# Substitutions in a minibinder against an algal NYN domain

The target was an NYN domain-containing protein from Chlamydomonadales, possibly a single domain of a longer chain. Its site comprised the edge of a β-sheet and the helices and loops on either side. All structures and binding outcomes here were computational estimates, and none was measured.

Target sequence: MTPEALANLKELELPGRDGPKQKEVLIVWDIENCRIPVGVPAREVEKAISNAFLYLHRRKKAGFACSISEESLAALSSAYGRPDADYLKTHTKMVMAAGGGKYKSSDTKLLEEIESFVVRQSRDDRTAQSVLVVITGDGDFTKAILQAMDQGMDLEVLHPLGMTSRNLLWVIWGGV

Starting 64-residue binder: MTKEEFIKIVKEELGDISIPLSADYFEKDDDGSRLIITANNTEYEFGIYNLLPEIISVKKRYKL

Co-folded model of the target and the binder:
């Protein structure tokens, strides 16, 4: 496939893009669960995600939040230089894991971003023009995803192969 | 990756769920692969990006 064909097809869409009305998207990325591949700068992943789920569809950006530990952020700086970590800080709303090291407080803050988006769009009667993109395999997101779906939002999930919560799989793949 | 390889990945991720799957569309390009499958009167769109080979994107598309 040529680059022109890629732009035309939008590698994720068969006749192109969303319908005629512009949709608004929130992207949340649980980096500790759905990790940046070794050898790929964080900026390249952010660009790929934003292109695929925001720019190619000409969506309005409601937000792009990510959660990352201090250790993982330091590893990005060590591998690709401070500019790569700084890129992630400036192109996302970065949530740091609270000093405990495990994933407890960062999940809560990402879930708050989702809830805030659902509440706001519901209040404004805009859920049918809303897209929620969730990048995780963590079952802790299952309830928030169901609530967004119940309000009529479009849902797109990126999750790790072979490592995703069974409950989450059942929700996003329809329990089929 | 080939269409058959992508279908195998999807079936493996579904695990022990036995569902008749038909692939309505498959595309491969420089950025990744995309597969559209219909199951139980529901259309699903999957994506695997070359930069993120261990992650799959899933979108449920409803089709009457």
């Amino acid at each position: 496939m040529t680059p022109e064909a890629l732009a035309n097809l939008k590698e994720l869409e068969l006749p192109g893009r969303d319908g005629p009305k512009q949709k608004e998207v929130l992207i949340v990325w649980d980096i500790e669960n759905c990790r940046i591949p070794v050898g790929v700068p964080a900026r390249e992943v952010e660009k790929a995600i934003s292109n695929a789920f925001l720019y190619l569809h000409r969506r309005k950006k409601a937000g792009f939040a990510c959660s990352i530990s201090e250790e993982s952020l330091a590893a990005l700086s060590s591998a690709y230089g401070r500019p790569d970590a700084d890129y992630l800080k400036t192109h996302t709303k970065m949530v740091m894991a609270a000093g405990g090291g495990k994933y407890k407080s960062s999940d809560t803050k990402l879930l708050e971003e989702i809830e805030s988006f659902v509440v706001r769009q519901s209040r404004d009667d805009r859920t049918a023009q809303s897209v929620l993109v969730v990048i995780t395999g963590d079952g802790d997101f299952t309830k928030a995803i169901l609530q967004a779906m119940d309000q009529g939002m479009d849902l797109e999930v990126l999750h790790p192969l072979g490592m995703t919560s069974r409950n989450l799989l059942w929700v996003i793949w329809g329990g089929v | 990756m080939t269409k058959e390889e992508f279908i195998k990945i999807v079936k493996e991720e579904l695990g022990d769920i036995s569902i008749p799957l038909s692939a309505d569309y498959f595309e491969k390009d420089d950025d990744g692969s995309r597969l559209i499958i219909t199951a139980n009167n529901t259309e699903y769109e999957f994506g695997i990006y070359n930069l993120l080979p261990e992650i799959i994107s899933v979108k449920k598309r409803y089709k009457l």

The binder's fourth strand initially paired with the target's backbone at Val157 and His159, while its first helix lay against target Leu161, Leu169 and Trp173. Each variant was made from the baseline, the best design up to that point, and compared with it.

## The loop and strand at the sheet edge

The substitution p.Leu52Glu replaced a binder loop leucine that packed against target Pro37 and Val45. As a result, predicted affinity fell sharply. No reliable complex emerged, probably because a carboxylate is costly to bury against nonpolar side chains. The baseline kept Leu52.

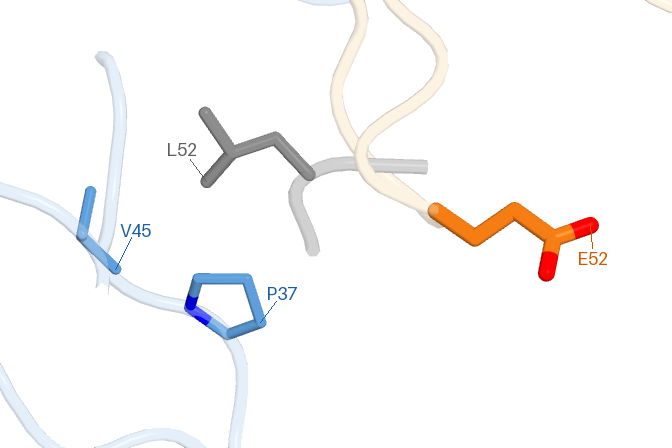
Close-up of p.Leu52Glu laid onto the baseline pose near target Pro37 and Val45, with the old side chain gray, the new one orange and target residues blue. Only one of the repeated predictions is pictured each time, with dashes for its possible hydrogen bonds; the discussion ignores those that don't recur across predictions.

In the fourth strand, p.Ile55Leu altered a residue resting on target Cys34, Leu158 and His159. The predicted change in binding was a decrease. Leucine kept those partners and added target Pro160, but the binder shifted and its Ile19 left target Val176. Moving the side chain's branch point may have spoiled the fit, and Ile55 stayed.

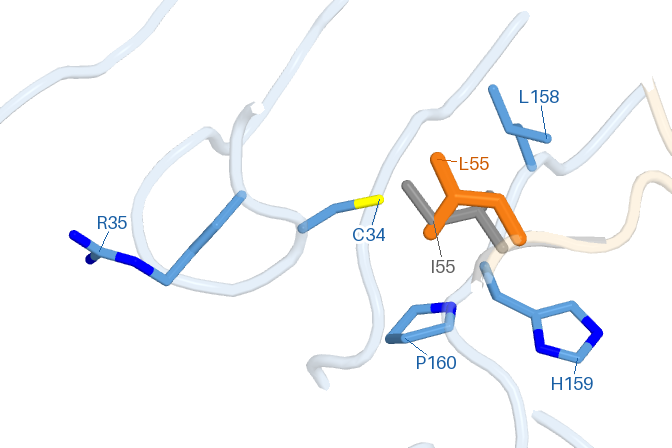
Close-up of p.Ile55Leu with target Cys34, Leu158, His159 and Pro160.

## Outlying positions and flanking loops

The pair p.Gly15Asp/p.Asp31Tyr changed two binder loop residues: Gly15 grazed target Arg166, and Asp31 had no stable partner. Per the model, the pair probably left affinity unchanged. Neither new side chain engaged the target, which may explain the indifference, although binder Glu13 lost its backbone hydrogen bond to Arg166. Neither substitution was retained.

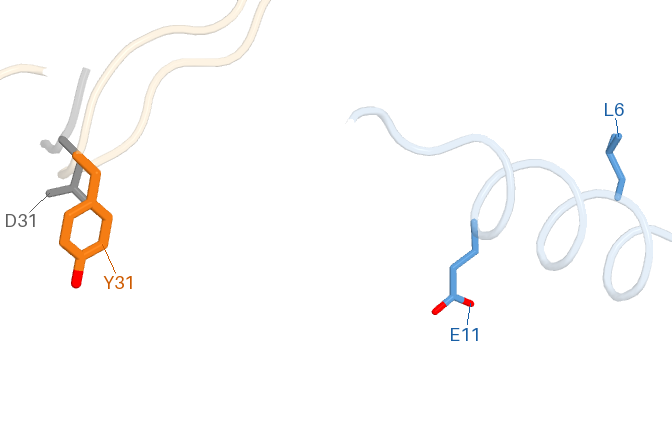
Close-up of p.Asp31Tyr with target Leu6 and Glu11.

Next, p.Ile48Arg put a charge on the binder's third strand, where isoleucine made no lasting target contact. Modelled in complex with the target, this variant seemed a weaker binder and was dropped. Arginine found no partner either, so the contacts did not explain the loss.

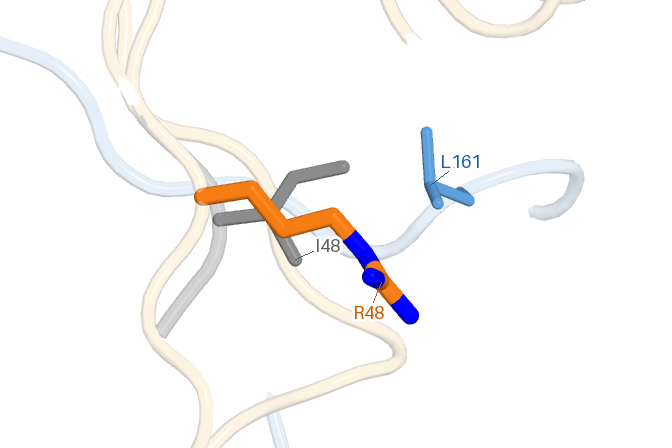
Close-up of p.Ile48Arg with target Leu161.

The substitution p.Glu54Leu lay just before the fourth strand, where the binder's backbone hydrogen-bonded to that of target Leu161. With this change, computed affinity dropped steeply, and the model could not place the binder confidently. Leucine can form the same backbone bond, so the effect was presumably indirect, perhaps through the loop's shape or solvation. Glu54 remained.

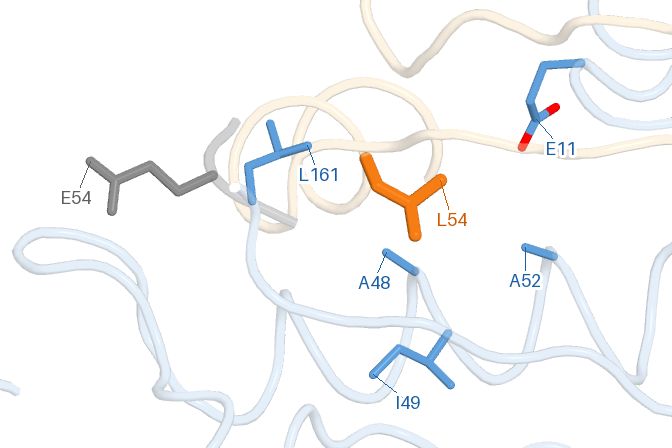
Close-up of p.Glu54Leu laid onto the baseline pose, with target Ala48, Ile49, Ala52 and Leu161.

After the first helix, p.Ile17Leu exchanged a binder residue that touched target Trp170 and Val176. The predicted effect on binding was essentially nil. Leucine held Trp170 and traded Val176 for target Leu169, suggesting that one nonpolar contact stood in for another. The baseline was unchanged.

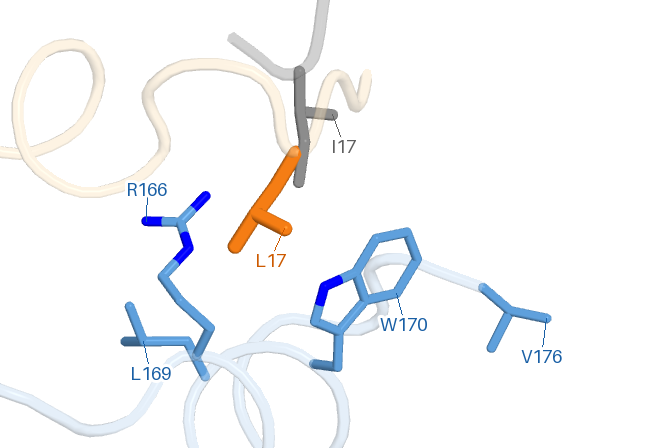
Close-up of p.Ile17Leu with target Arg166, Leu169, Trp170 and Val176.

The variant p.Glu54Ile returned to the binder residue whose backbone bonded to target Leu161. According to the model, it probably lowered affinity greatly, and it was discarded. Isoleucine lost that bond and only brushed target His159 and Pro160, while the binder moved and its Val10 left target Trp173. Both aliphatic replacements thus suggested that a polar side chain helped this loop sit properly.

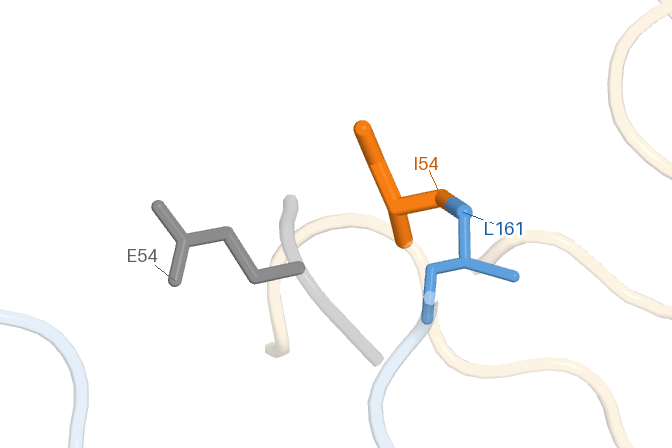
Close-up of p.Glu54Ile with target Leu161.

## Charged residues around the rim

In p.Asp29His/p.Asp30Tyr, adjacent binder aspartates were replaced; Asp29 skimmed target Met1, and Asp30 had no steady contact. The modelled variant appeared to be a far weaker binder, with no dependable pose, and was set aside. Aspartates often stabilize turns, so the binder's own fold may have suffered, but neither substitution was tested alone.

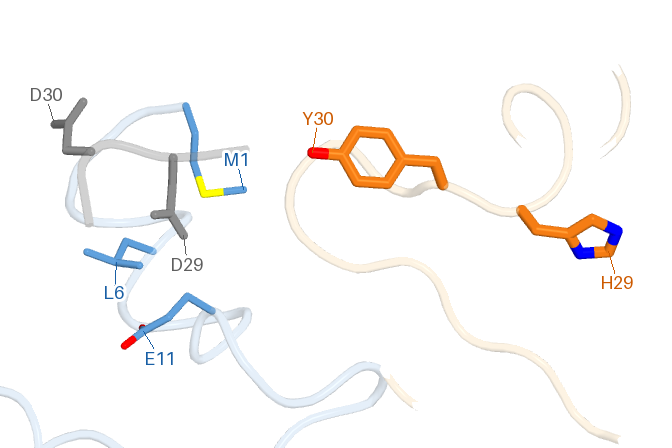
Close-up of p.Asp29His/p.Asp30Tyr laid onto the baseline pose, with target Met1, Leu6 and Glu11.

On the binder's second strand, p.Arg34Glu reversed the charge of a residue lightly touching target Leu9 and Leu14. Predicted affinity decreased as a result. Glutamate made no stable contact, and a new salt bridge from binder Glu45 to target Arg17 did not compensate. The nearby target Glu11 and Glu13 may have disfavored another acid, and Arg34 was kept.

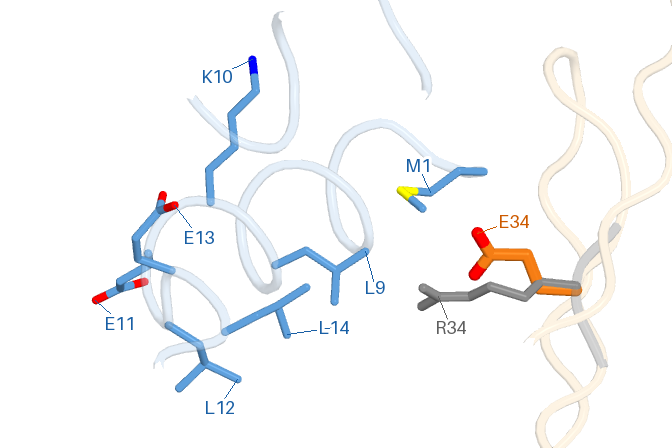
Close-up of p.Arg34Glu with target Met1 and the segment from Leu9 to Leu14.

Farther along the fourth strand, p.Lys59Tyr replaced a lysine lying against target Glu156. The computed change in binding was a large decrease, with no trustworthy arrangement of the chains. A rigid, neutral ring probably could not replace a flexible cation beside that acid. The baseline retained Lys59.

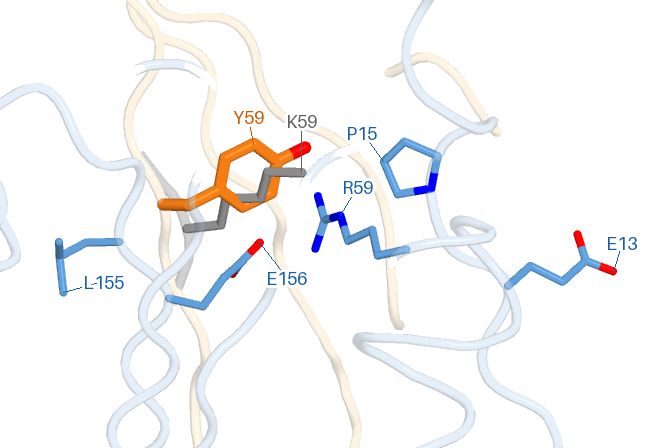
Close-up of p.Lys59Tyr with target Glu13, Pro15, Arg59, Leu155 and Glu156.

Another charge reversal, p.Asp16Lys, affected a binder loop residue salt-bridged to target Arg166. Per the model, it probably weakened binding. Lysine found no partner, and binder Glu13 lost its contacts with target Arg166 and Leu169. Trading attraction for likely repulsion seemed to loosen this end of the helix, so Asp16 stayed.

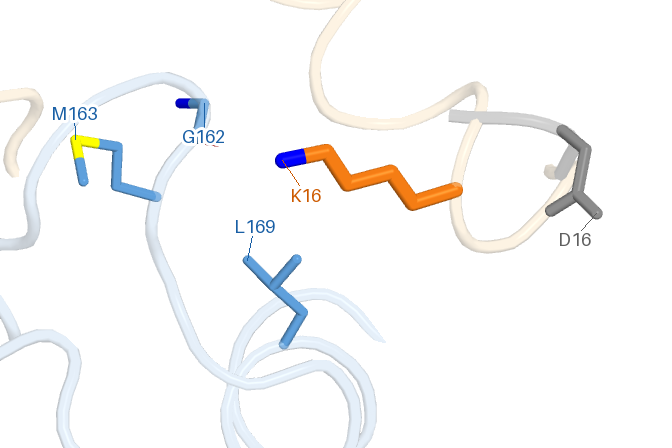
Close-up of p.Asp16Lys, with the old binder laid onto the new pose, near target Gly162, Met163 and Leu169.

## The nonpolar flanks and the paired strand

The pair p.Ile17Phe/p.Leu51Ile changed two binder loops, where Ile17 touched target Trp170 and Val176, and Leu51 touched target Glu44. In the modelled complex, this variant seemed a stronger binder, and it became the baseline. Phe17 packed against target Arg166, Leu169 and Trp170, while Ile51 added target Val40. Fuller nonpolar coverage was the likely reason, though the gain could not be assigned to either substitution.

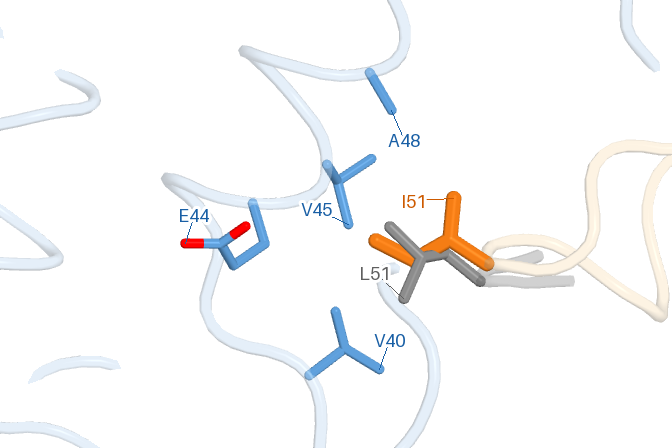
Close-up of p.Leu51Ile with target Val40, Glu44, Val45 and Ala48.

The conservative p.Lys60Arg altered a fourth-strand residue in faint contact with target Met149, Leu155, Val171 and Ile172. Predicted affinity held steady after the change. Arginine hydrogen-bonded to the backbone of Val171 and Ile172, but those bonds may merely have replaced bonds to water. It was not carried forward.

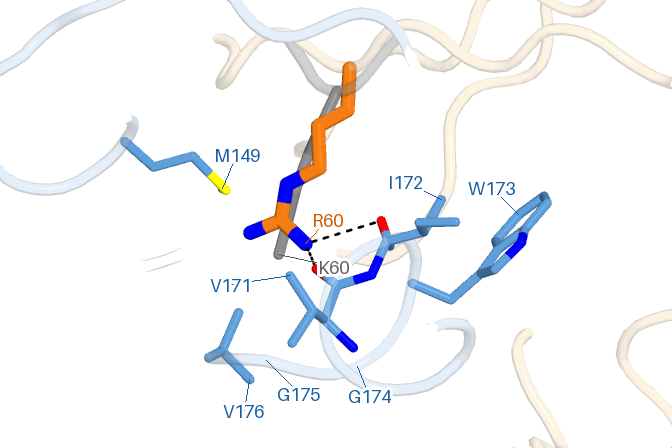
Close-up of p.Lys60Arg with target Met149 and the segment from Val171 to Val176.

With p.Ile55Met, an unbranched side chain replaced the binder isoleucine on target Cys34, Leu158 and His159. The predicted change in binding was an increase, and Met55 joined the baseline. Methionine kept the same partners, while binder Lys59 gained hydrogen bonds to target His57 and the Ala52 backbone, and packed on target Phe53. A flexible chain may have let the strand settle better than either branched residue allowed.

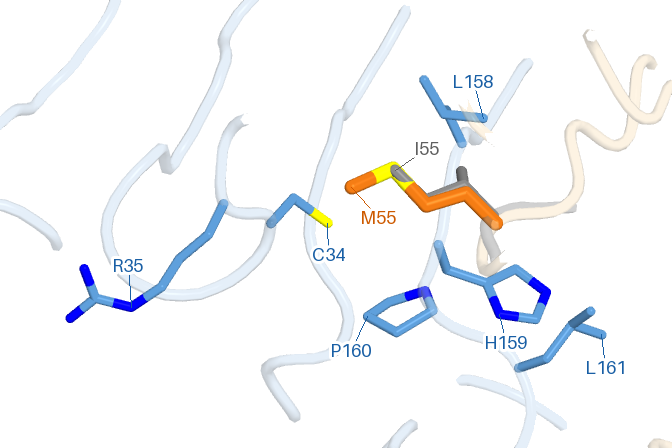
Close-up of p.Ile55Met with target Cys34, Arg35 and Leu158 through Leu161.

On the second strand, p.Ile37His replaced a binder residue with no persistent target contact. The model indicated that it probably boosted affinity, and it was adopted. Histidine packed against target Val176, and binder Arg34 gained a hydrogen bond to the backbone of target Pro15. These additions apparently outweighed losses elsewhere, including binder Phe17 on target Trp170 and binder Ile19 on Val176.

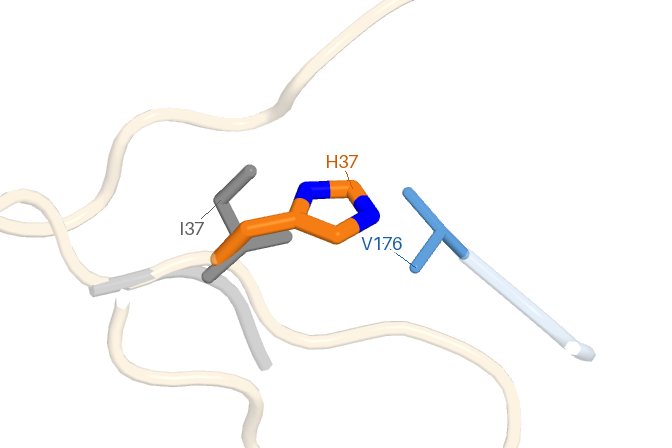
Close-up of p.Ile37His with target Val176.

## Side chains along the strand and helix

The substitution p.Lys59Arg changed the binder lysine that now contacted target Ala52, Phe53, His57 and Glu156. Modelled with the target, the variant appeared to bind more weakly and was not kept. Arginine formed salt bridges with target Asp18 and Glu156, but gave up the other lysine contacts and approached the like-charged target Arg59. As with tyrosine, a bulkier end group seemed to fit poorly.

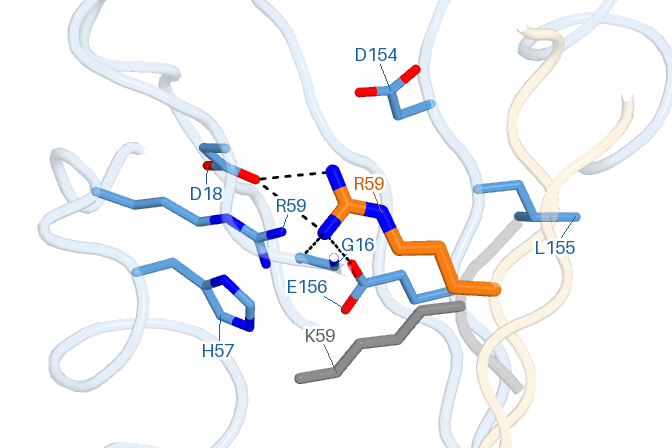
Close-up of p.Lys59Arg with target Gly16, Asp18, His57, Arg59 and Glu156.

Nearby, p.Ser57Ala removed the hydroxyl from a binder residue packed against target Phe53 and Leu158. Computed affinity declined as a result. Alanine touched only Phe53, and the contacts of binder Arg34 with target Pro15 and binder His37 with target Val176 disappeared. Serine's extra bulk may have helped seat the strand, and it was retained.

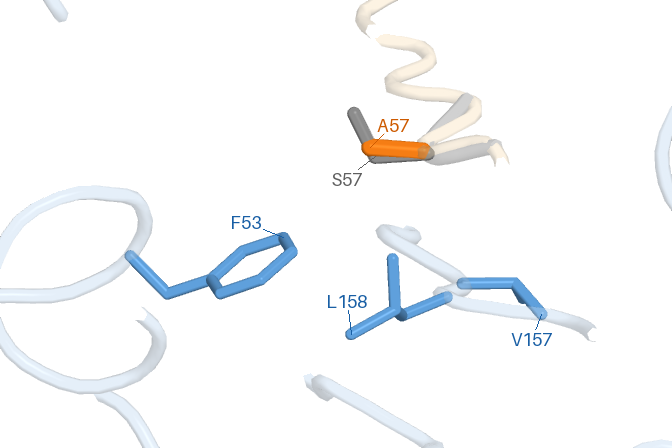
Close-up of p.Ser57Ala with target Phe53, Val157 and Leu158.

The pair p.Leu14Met/p.Arg34Tyr replaced the binder's helix residue on target Trp173 and Val176, along with the arginine bonded to target Pro15. The predicted change in binding was a steep decrease, and both were discarded. No convincing pose remained; disturbed helix packing, loss of the hydrogen bond, or both could have been responsible.

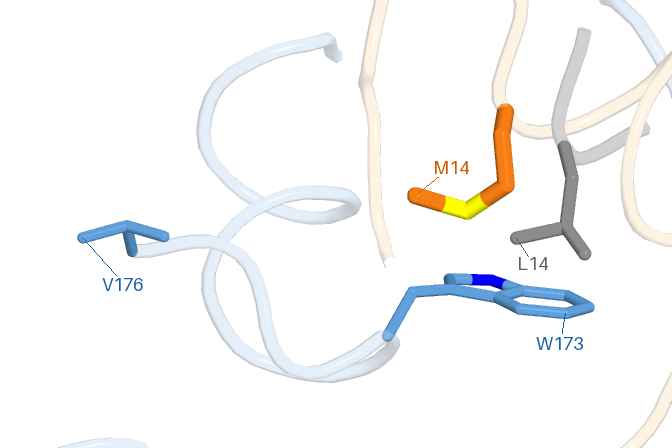
Close-up of p.Leu14Met with target Trp173 and Val176.

## What this target wants from a binder

The best design carried p.Ile17Phe/p.Ile37His/p.Leu51Ile/p.Ile55Met. It had a confidently modelled interface and was predicted to bind far better than the starting design.

Its sequence was: MTKEEFIKIVKEELGDFSIPLSADYFEKDDDGSRLIHTANNTEYEFGIYNILPEMISVKKRYKL

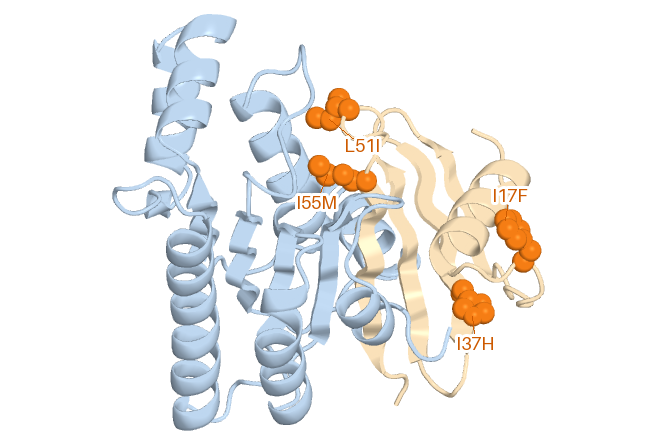
The whole final complex, with the target pale blue, the binder pale orange and side chains differing from the start as orange spheres.

The predictions favored a strand paired with the target's sheet edge, with binder residues 54, 56, 58 and 60 bonding to the backbone of target Leu161, His159, Val157 and Leu155. Along it, they preferred glutamate at 54, flexible methionine at 55, serine at 57 and lysine at 59.

Nonpolar packing supported both flanks. Binder Val10, Leu14, Phe46, Ile56 and Val58 surrounded target Trp173, His37 covered target Val176, and Leu52 sat on target Pro37 and Val45. Phe17 and Ile51 were favored as a pair. At the rim, the models preferred Asp16 and Arg34 to residues of opposite charge.

The predictions argued against an acid at binder position 52, leucine or isoleucine at 54, leucine at 55, alanine at 57, and tyrosine or arginine at 59. They also disfavored changes with little direct target contact, namely arginine at 48 and the joint replacement of Asp29 and Asp30. New salt bridges and hydrogen bonds did not by themselves ensure better predicted binding.